Substitutions in a nanobody against a DUF3775 domain-containing protein

The target, a DUF3775 domain-containing protein from Paracoccaceae (possibly just one domain of it): MPEIHPDIVAQVILLAREAEDSGSSTARAELSAFIAGLTEDDALALVAIAWIGRESFAPEEWDEALSTARDEARSPTESYLAGLPQLAGYLEDGLEALGISAGEAEEDLM

The starting nanobody: QVQLQESGGGLVQAGGSLRLSCAASGNTYSINYMGWYRQAPGKEREFVAAIIWDGTPYYADSVKGRFTISRDNAKNTVYLQMNSLKPEDTAVYYCASNARLYWGQGTQVTVSS

Predicted structure:
Amino acid sequence: MPEIHPDIVAQVILLAREAEDSGSSTARAELSAFIAGLTEDDALALVAIAWIGRESFAPEEWDEALSTARDEARSPTESYLAGLPQLAGYLEDGLEALGISAGEAEEDLM
Amino acid sequence: QVQLQESGGGLVQAGGSLRLSCAASGNTYSINYMGWYRQAPGKEREFVAAIIWDGTPYYADSVKGRFTISRDNAKNTVYLQMNSLKPEDTAVYYCASNARLYWGQGTQVTVSS
Repeated sequence: MPEIHPDIVAQVILLAREAEDSGSSTARAELSAFIAGLTEDDALALVAIAWIGRESFAPEEWDEALSTARDEARSPTESYLAGLPQLAGYLEDGLEALGISAGEAEEDLM
Repeated sequence: QVQLQESGGGLVQAGGSLRLSCAASGNTYSINYMGWYRQAPGKEREFVAAIIWDGTPYYADSVKGRFTISRDNAKNTVYLQMNSLKPEDTAVYYCASNARLYWGQGTQVTVSS
């Protein structure tokens, strides 16, 4: 199970959705800033969740996905994630595959 | 819970400067991101600038080179120095923490031509 707080993932999903919908460099700068402010462990957890959501790993392969994210980091994680055109969908699908409710976390941000 | 209080807004002539402050209080142990957003009448709230725990700043393109965000950790306060102000900068400016999770009440900035 991911140790990243679901509220953090929900925030990234909202920012990613805005950046994807608008295409604006301002929205992408905001997304990048938030991810850059996270701990390394939280940022790598986001990568692993996104990879599970795009079906590069099965949800049972959480430890493998996380280990791969750490071992294959070649650039700042915020640059990699902000560059994924479907990041919000990947994270939503990844949370669902891992059995974590993204909808409840997002509603609490009102 | 985090409480955010903005100050420093006002009326200024085009080309002038203002410095906004955002003081954070309450449960501040998880504040790794402090940002400024603004909302002009009839527009959606937009990102202006952010500063993260290590002091790295981020800016919207429209303010880069004119605005400077900074942080005073001893006071749990973030500042937005706004120089070369334009009428287009007129908006209510909001401080936010953890991106869009916690918000202040906003401070009005009005730039007259």

The site was mostly helical. On the target, a stretch from S25 to G37 offered small side chains (A29, S32, A33, A36), the aromatic F34 and the acidic E30, with Q11, L15 and E18 nearby. The nanobody covered the small residues with I52 and Y58 of CDR2 and framework F47, and met F34 with Y33 of CDR1 and A99 of CDR3. Its R100 formed salt bridges with both glutamates.

All structures and outcomes here were computed, with binding judged from predicted interfaces and never measured. Numbering runs sequentially along each chain, without an antibody scheme. All substitutions are in the nanobody, and each variant was built on and compared with the reference, meaning the best design up to that point.

1. When I52→V, Y58→R and Y59→V were modeled, the complex was greatly destabilized. In CDR2, I52 had rested against target A36 and G37, Y58 had covered target S32 and A33, and Y59 had grazed target A29. The variant could not be placed reliably. A flexible, charged arginine may be a poor replacement for a ring on this surface, though its effect was not isolated.

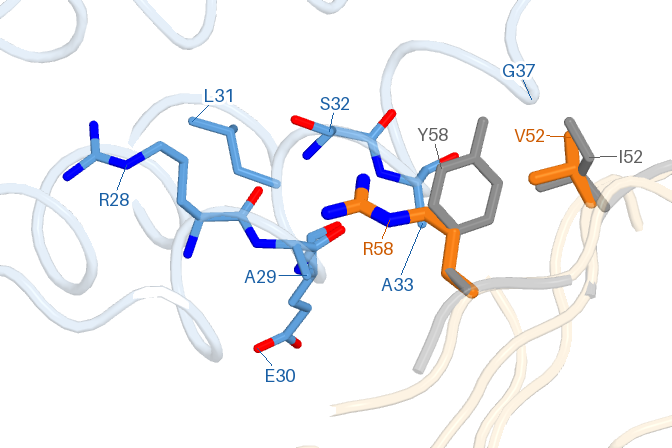
Y58→R and I52→V laid onto the reference pose near target S32, A33 and G37, with old side chains gray, new ones orange and target residues blue. Each close-up shows one of several predicted models, with close polar atoms joined by dashes; only those that persist from model to model count as bonds in the text.

2. For I52→V with A99→P, the prediction was reduced binding. Valine kept the contacts with target A36 and G37. Proline in CDR3 stayed on target F34 but traded Q11 for L15, while neighboring R100 lost target L15 and its salt bridge to E30. Proline's rigid backbone may have shifted the arginine.

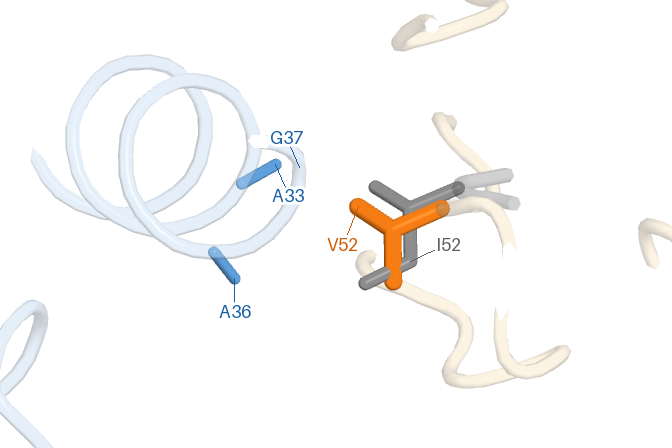
I52→V beside target A33, A36 and G37.

3. Y58→M with Y59→D seemed to hurt predicted binding badly. The CDR2 ring that had covered target S32 and A33 was gone, an acid sat next to it in the sequence, and no dependable binding mode emerged. Either change could have been responsible.

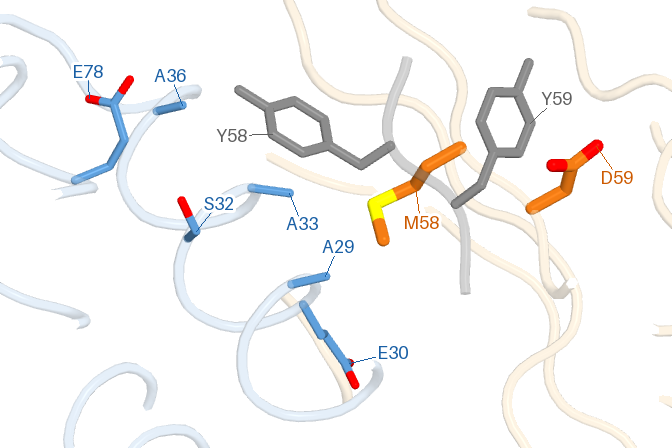
Y58→M and Y59→D near target A29, S32 and A33.

4. The computed consequence of Y59→M, N98→L and R100→G was a loss in complex formation. M59 grazed target A29 as tyrosine had, and L98 exchanged a backbone hydrogen bond to target Q11 for packing against F34. Glycine gave up target L15 and both salt bridges, plausibly the main cost. Elsewhere, binder Y29 reached target T39 and binder F47 left target A29.

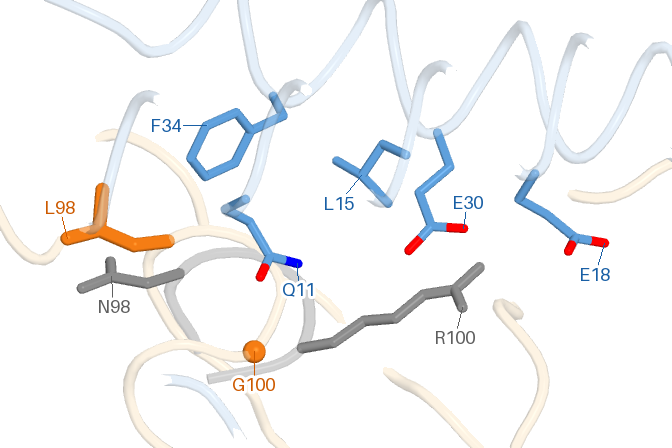
R100→G and N98→L with target Q11, L15, E18, E30 and F34.

5. With Y33→V and Y58→H, modeled binding deteriorated sharply relative to the reference. The short valine in CDR1 only skimmed target A33 and F34, where tyrosine had packed. Histidine still lay on target S32 and A33, and binder N32 gained target G37. Lost reach at 33 and a more polar ring at 58 were both possible causes.

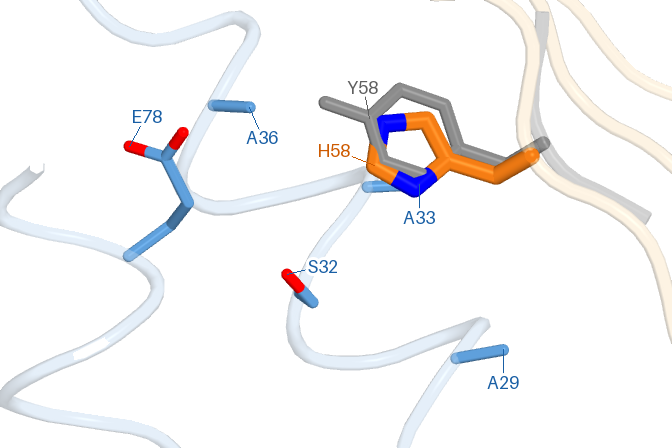
Y58→H beside target S32, A33 and A36.

6. With Y33→L and Y58→F, the nanobody was expected to bind more tightly. Leucine preserved the packing against target A33 and F34, and phenylalanine added target A36 to S32 and A33, although binder W53 loosened from target G37. This largely nonpolar patch may prefer side chains with no hydroxyl to desolvate. Both substitutions were carried forward.

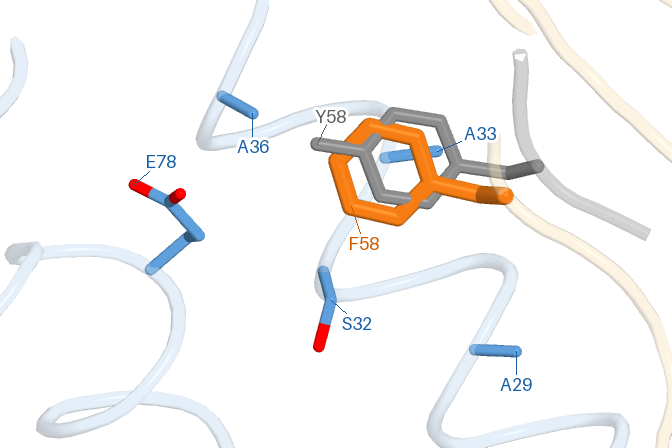
Y58→F beside target S32, A33 and A36.

7. Modeling T28→I with I52→V gave a more stable complex. Position 28 in CDR1 had no lasting target contact in either form, and V52 met target A36 and G37 just as isoleucine had. The contacts did not explain the gain. Both substitutions joined the reference.

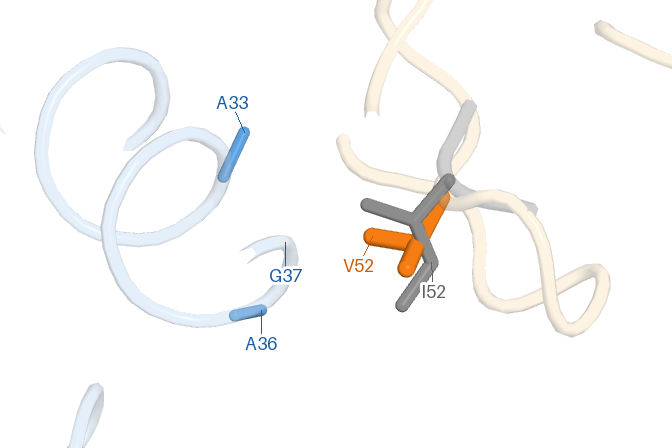
I52→V facing target A33, A36 and G37.

8. The prediction for L33→Y with F58→Y was strongly reduced binding. Yet Y33 added target F34 to A33, Y58 kept target S32, A33 and A36, and binder V52 and W53 gained target A33 and G37, respectively. More contact did not mean a better design, perhaps because the returning hydroxyls were costly to bury.

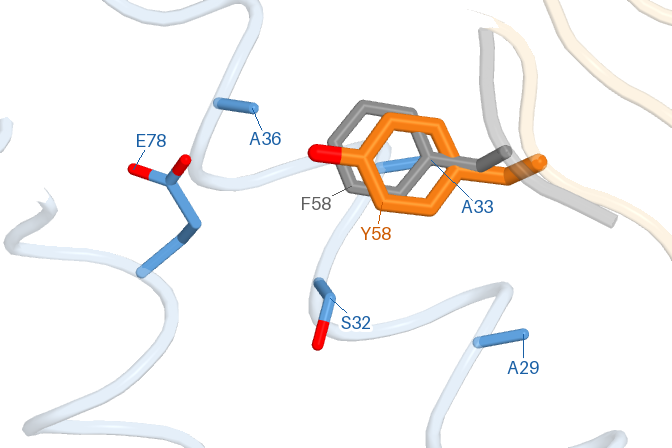
F58→Y beside target S32, A33 and A36.

9. N98→L with R100→H appeared to do severe harm to modeled binding. N98 had only brushed target F34, but R100 had paired with target E18 and E30, and the variant found no convincing pose. Histidine, shorter and mostly neutral, would be unlikely to bridge those acids.

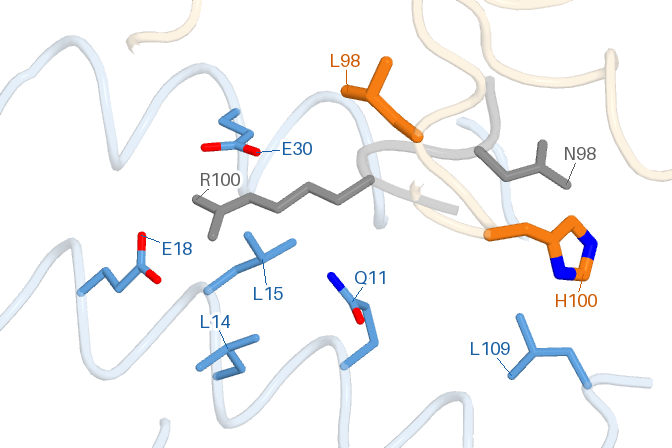
R100→H and N98→L laid onto the reference pose near target Q11, E18 and E30.

10. V52→I with A99→V brought a large computed loss in complex formation. Isoleucine retained target A36 and G37, while V99 reached beyond target F34 to L15 and E30. A branched, nonpolar group may have crowded that glutamate, but the return to I52 could also have contributed.

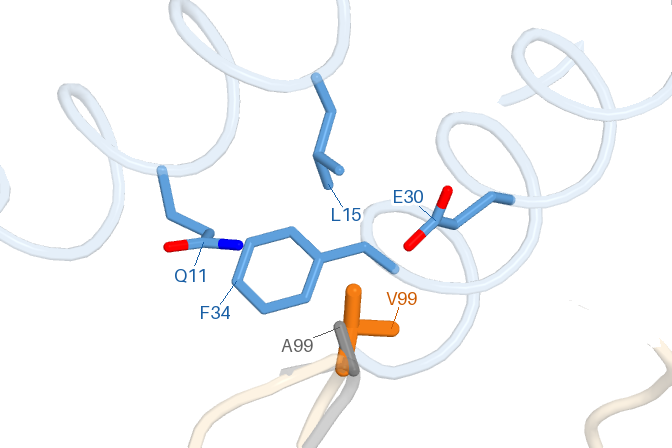
A99→V among target Q11, L15, E30 and F34.

11. After V52→F, N98→Y and R100→V, predicted binding fell far below the reference. There was no trustworthy pose to inspect. Valine could not replace the salt bridges to target E18 and E30, and phenylalanine may have been too bulky for the close approach to target A36 and G37.

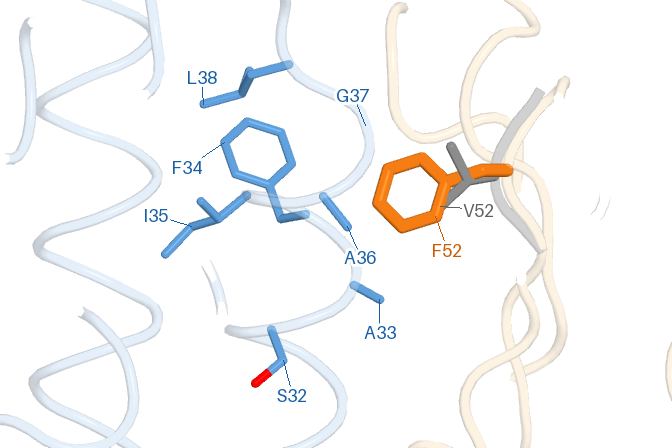
V52→F laid onto the reference pose near target A33, A36 and G37.

12. With N32→F and L101→E, the nanobody was expected to bind much less tightly. N32 in CDR1 had rested on target G37, whereas L101 in CDR3 had no persistent target partner. The variant's placement was too uncertain for contacts to explain the loss.

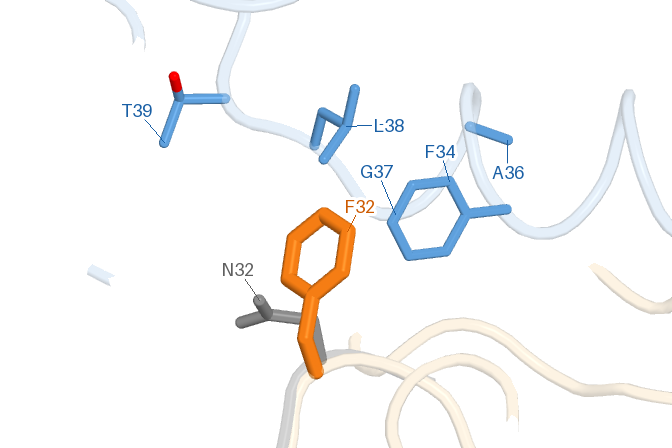
N32→F laid onto the reference pose near target F34, G37 and L38.

13. When F58→N and A99→V were modeled, the complex was heavily destabilized. F58 had spanned target S32, A33 and A36, A99 had sat against target F34, and no reliable pose remained. A small polar amide probably could not cover the helix as the ring had, though V99 may have shared the blame.

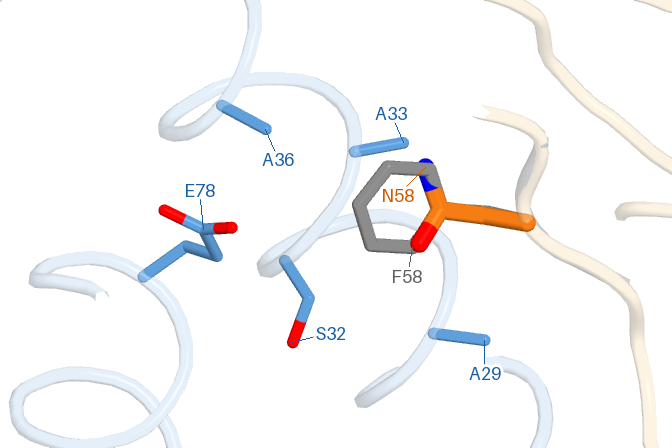
F58→N laid onto the reference pose near target S32, A33 and A36.

14. For N98→R, R100→I and L101→V, the prediction was much weaker binding. I100 packed against target Q11 in place of the salt bridges, R98 merely grazed target I8 and F34, and V101 made no steady contact. Binder N32 also lost target G37. An arginine two positions away did not take over the glutamates, suggesting that the placement of the charge mattered.

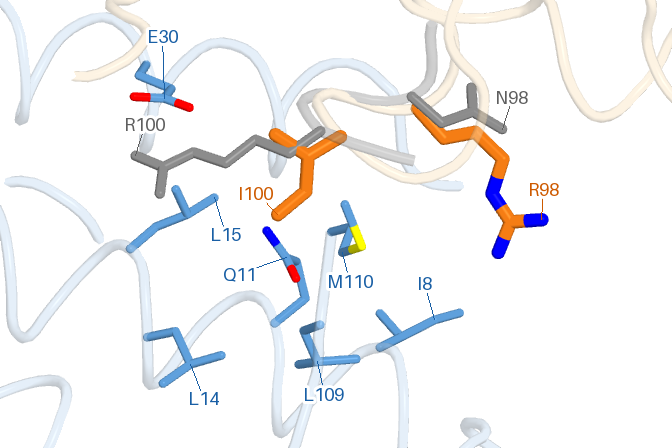
R100→I and N98→R with target I8, Q11, L15 and E30.

15. N32→S, A50→Y and L101→M together seemed very damaging to predicted binding. Binder N32 had met target G37, and A50 in CDR2 had lightly touched target A33. Tyrosine may not have fitted in the alanine's space, but without a credible pose that remained a guess.

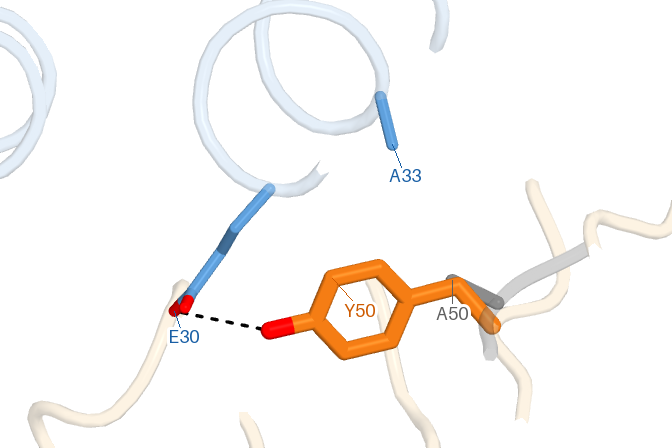
A50→Y near target E30 and A33.

16. The modeled result of N98→I with A99→F was a large loss in complex formation. I98 gave up a faint contact with target F34, F99 still packed there, and binder N32 left target G37. Like the proline and valine variants, this was consistent with little room at 99.

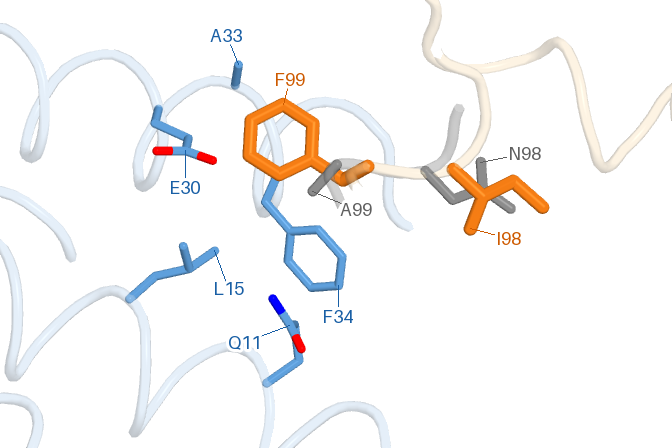
A99→F and N98→I near target Q11, L15, E30 and F34.

17. With V52→L and W53→T, computed binding deteriorated relative to the reference. Leucine held target A36 but lost G37, and threonine dropped the tryptophan's light touch on that glycine. Binder N32 gained a hydrogen bond to the target G37 backbone, apparently too little to compensate.

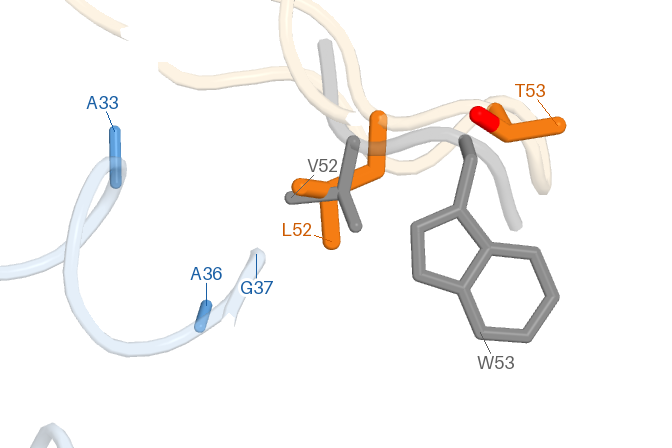
V52→L and W53→T beside target A33, A36 and G37.

18. With I28→T and L33→Y, the nanobody was expected to bind less tightly. Position 28 again made no steady contact, while Y33 added target F34 to A33. As in variant 8, restoring this tyrosine accompanied a loss, which pointed toward leucine at 33 without isolating it.

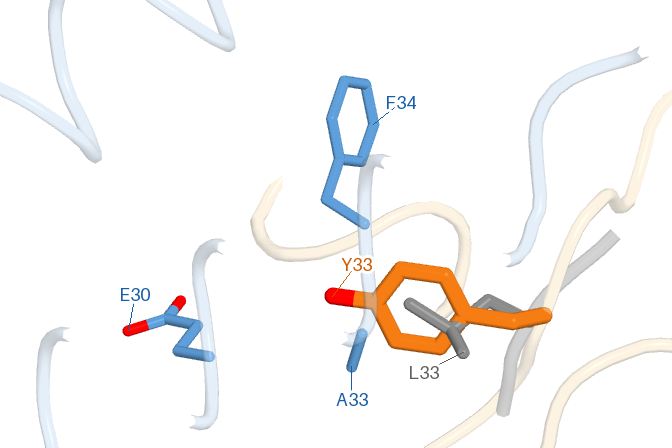
L33→Y beside target E30, A33 and F34.

19. When N32→Y, W53→R and L101→E were modeled, the complex was stabilized. Y32 extended the asparagine's contact with target G37 to F34 and the loop residue L38, while R53 and E101 had no lasting target partners. The wider packing was a plausible contributor, but F32 with the same E101 had fared badly in variant 12, so the hydroxyl or R53 may have mattered too. All three substitutions were kept.

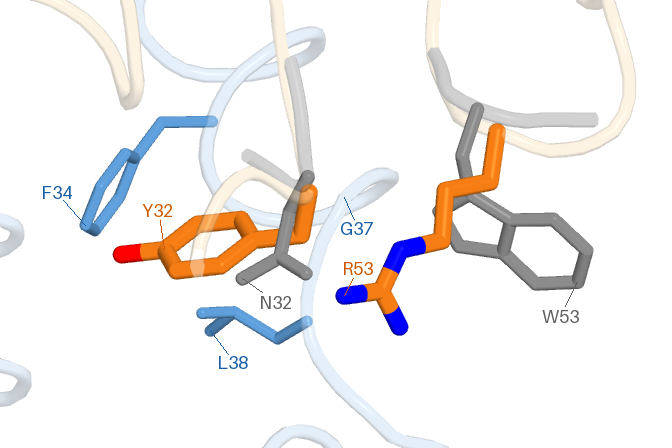
N32→Y and W53→R near target F34, G37 and L38.

Variant 19 was the best overall, with a confidently modeled interface and far better predicted binding than the start. It carried T28→I, N32→Y, Y33→L, I52→V, W53→R, Y58→F and L101→E.

Its sequence: QVQLQESGGGLVQAGGSLRLSCAASGNIYSIYLMGWYRQAPGKEREFVAAIVRDGTPFYADSVKGRFTISRDNAKNTVYLQMNSLKPEDTAVYYCASNAREYWGQGTQVTVSS

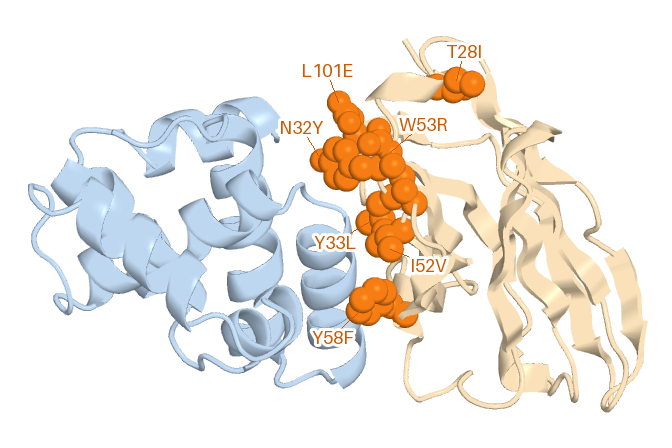
The final complex, with the target pale blue, the nanobody pale orange and side chains that differ from the start as orange spheres.

For this target, the predictions favored closely fitted, mostly nonpolar packing beside a well-placed positive charge. On the nanobody, that meant phenylalanine at 58 over target S32, A33, A36 and E78, leucine at 33 against target A33 and F34, and compact valine at 52 on target A36 and G37. Tyrosine at 32, in the company of R53 and E101, extended the packing to target L38. In CDR3, alanine was favored at 99 against target F34, with arginine at 100 bridging target E18 and E30. The framework contributed too, though it was never varied: Y37 hydrogen-bonded to target E30 and D61 to target S25, while F47 and A60 packed around target T26.

The predictions disfavored variants that replaced R100, enlarged A50 or A99, put nonaromatic or more polar residues at 58, used valine or tyrosine at 33, or went larger than valine at 52. Because substitutions always came in groups, each of these preferences is an inference from combinations.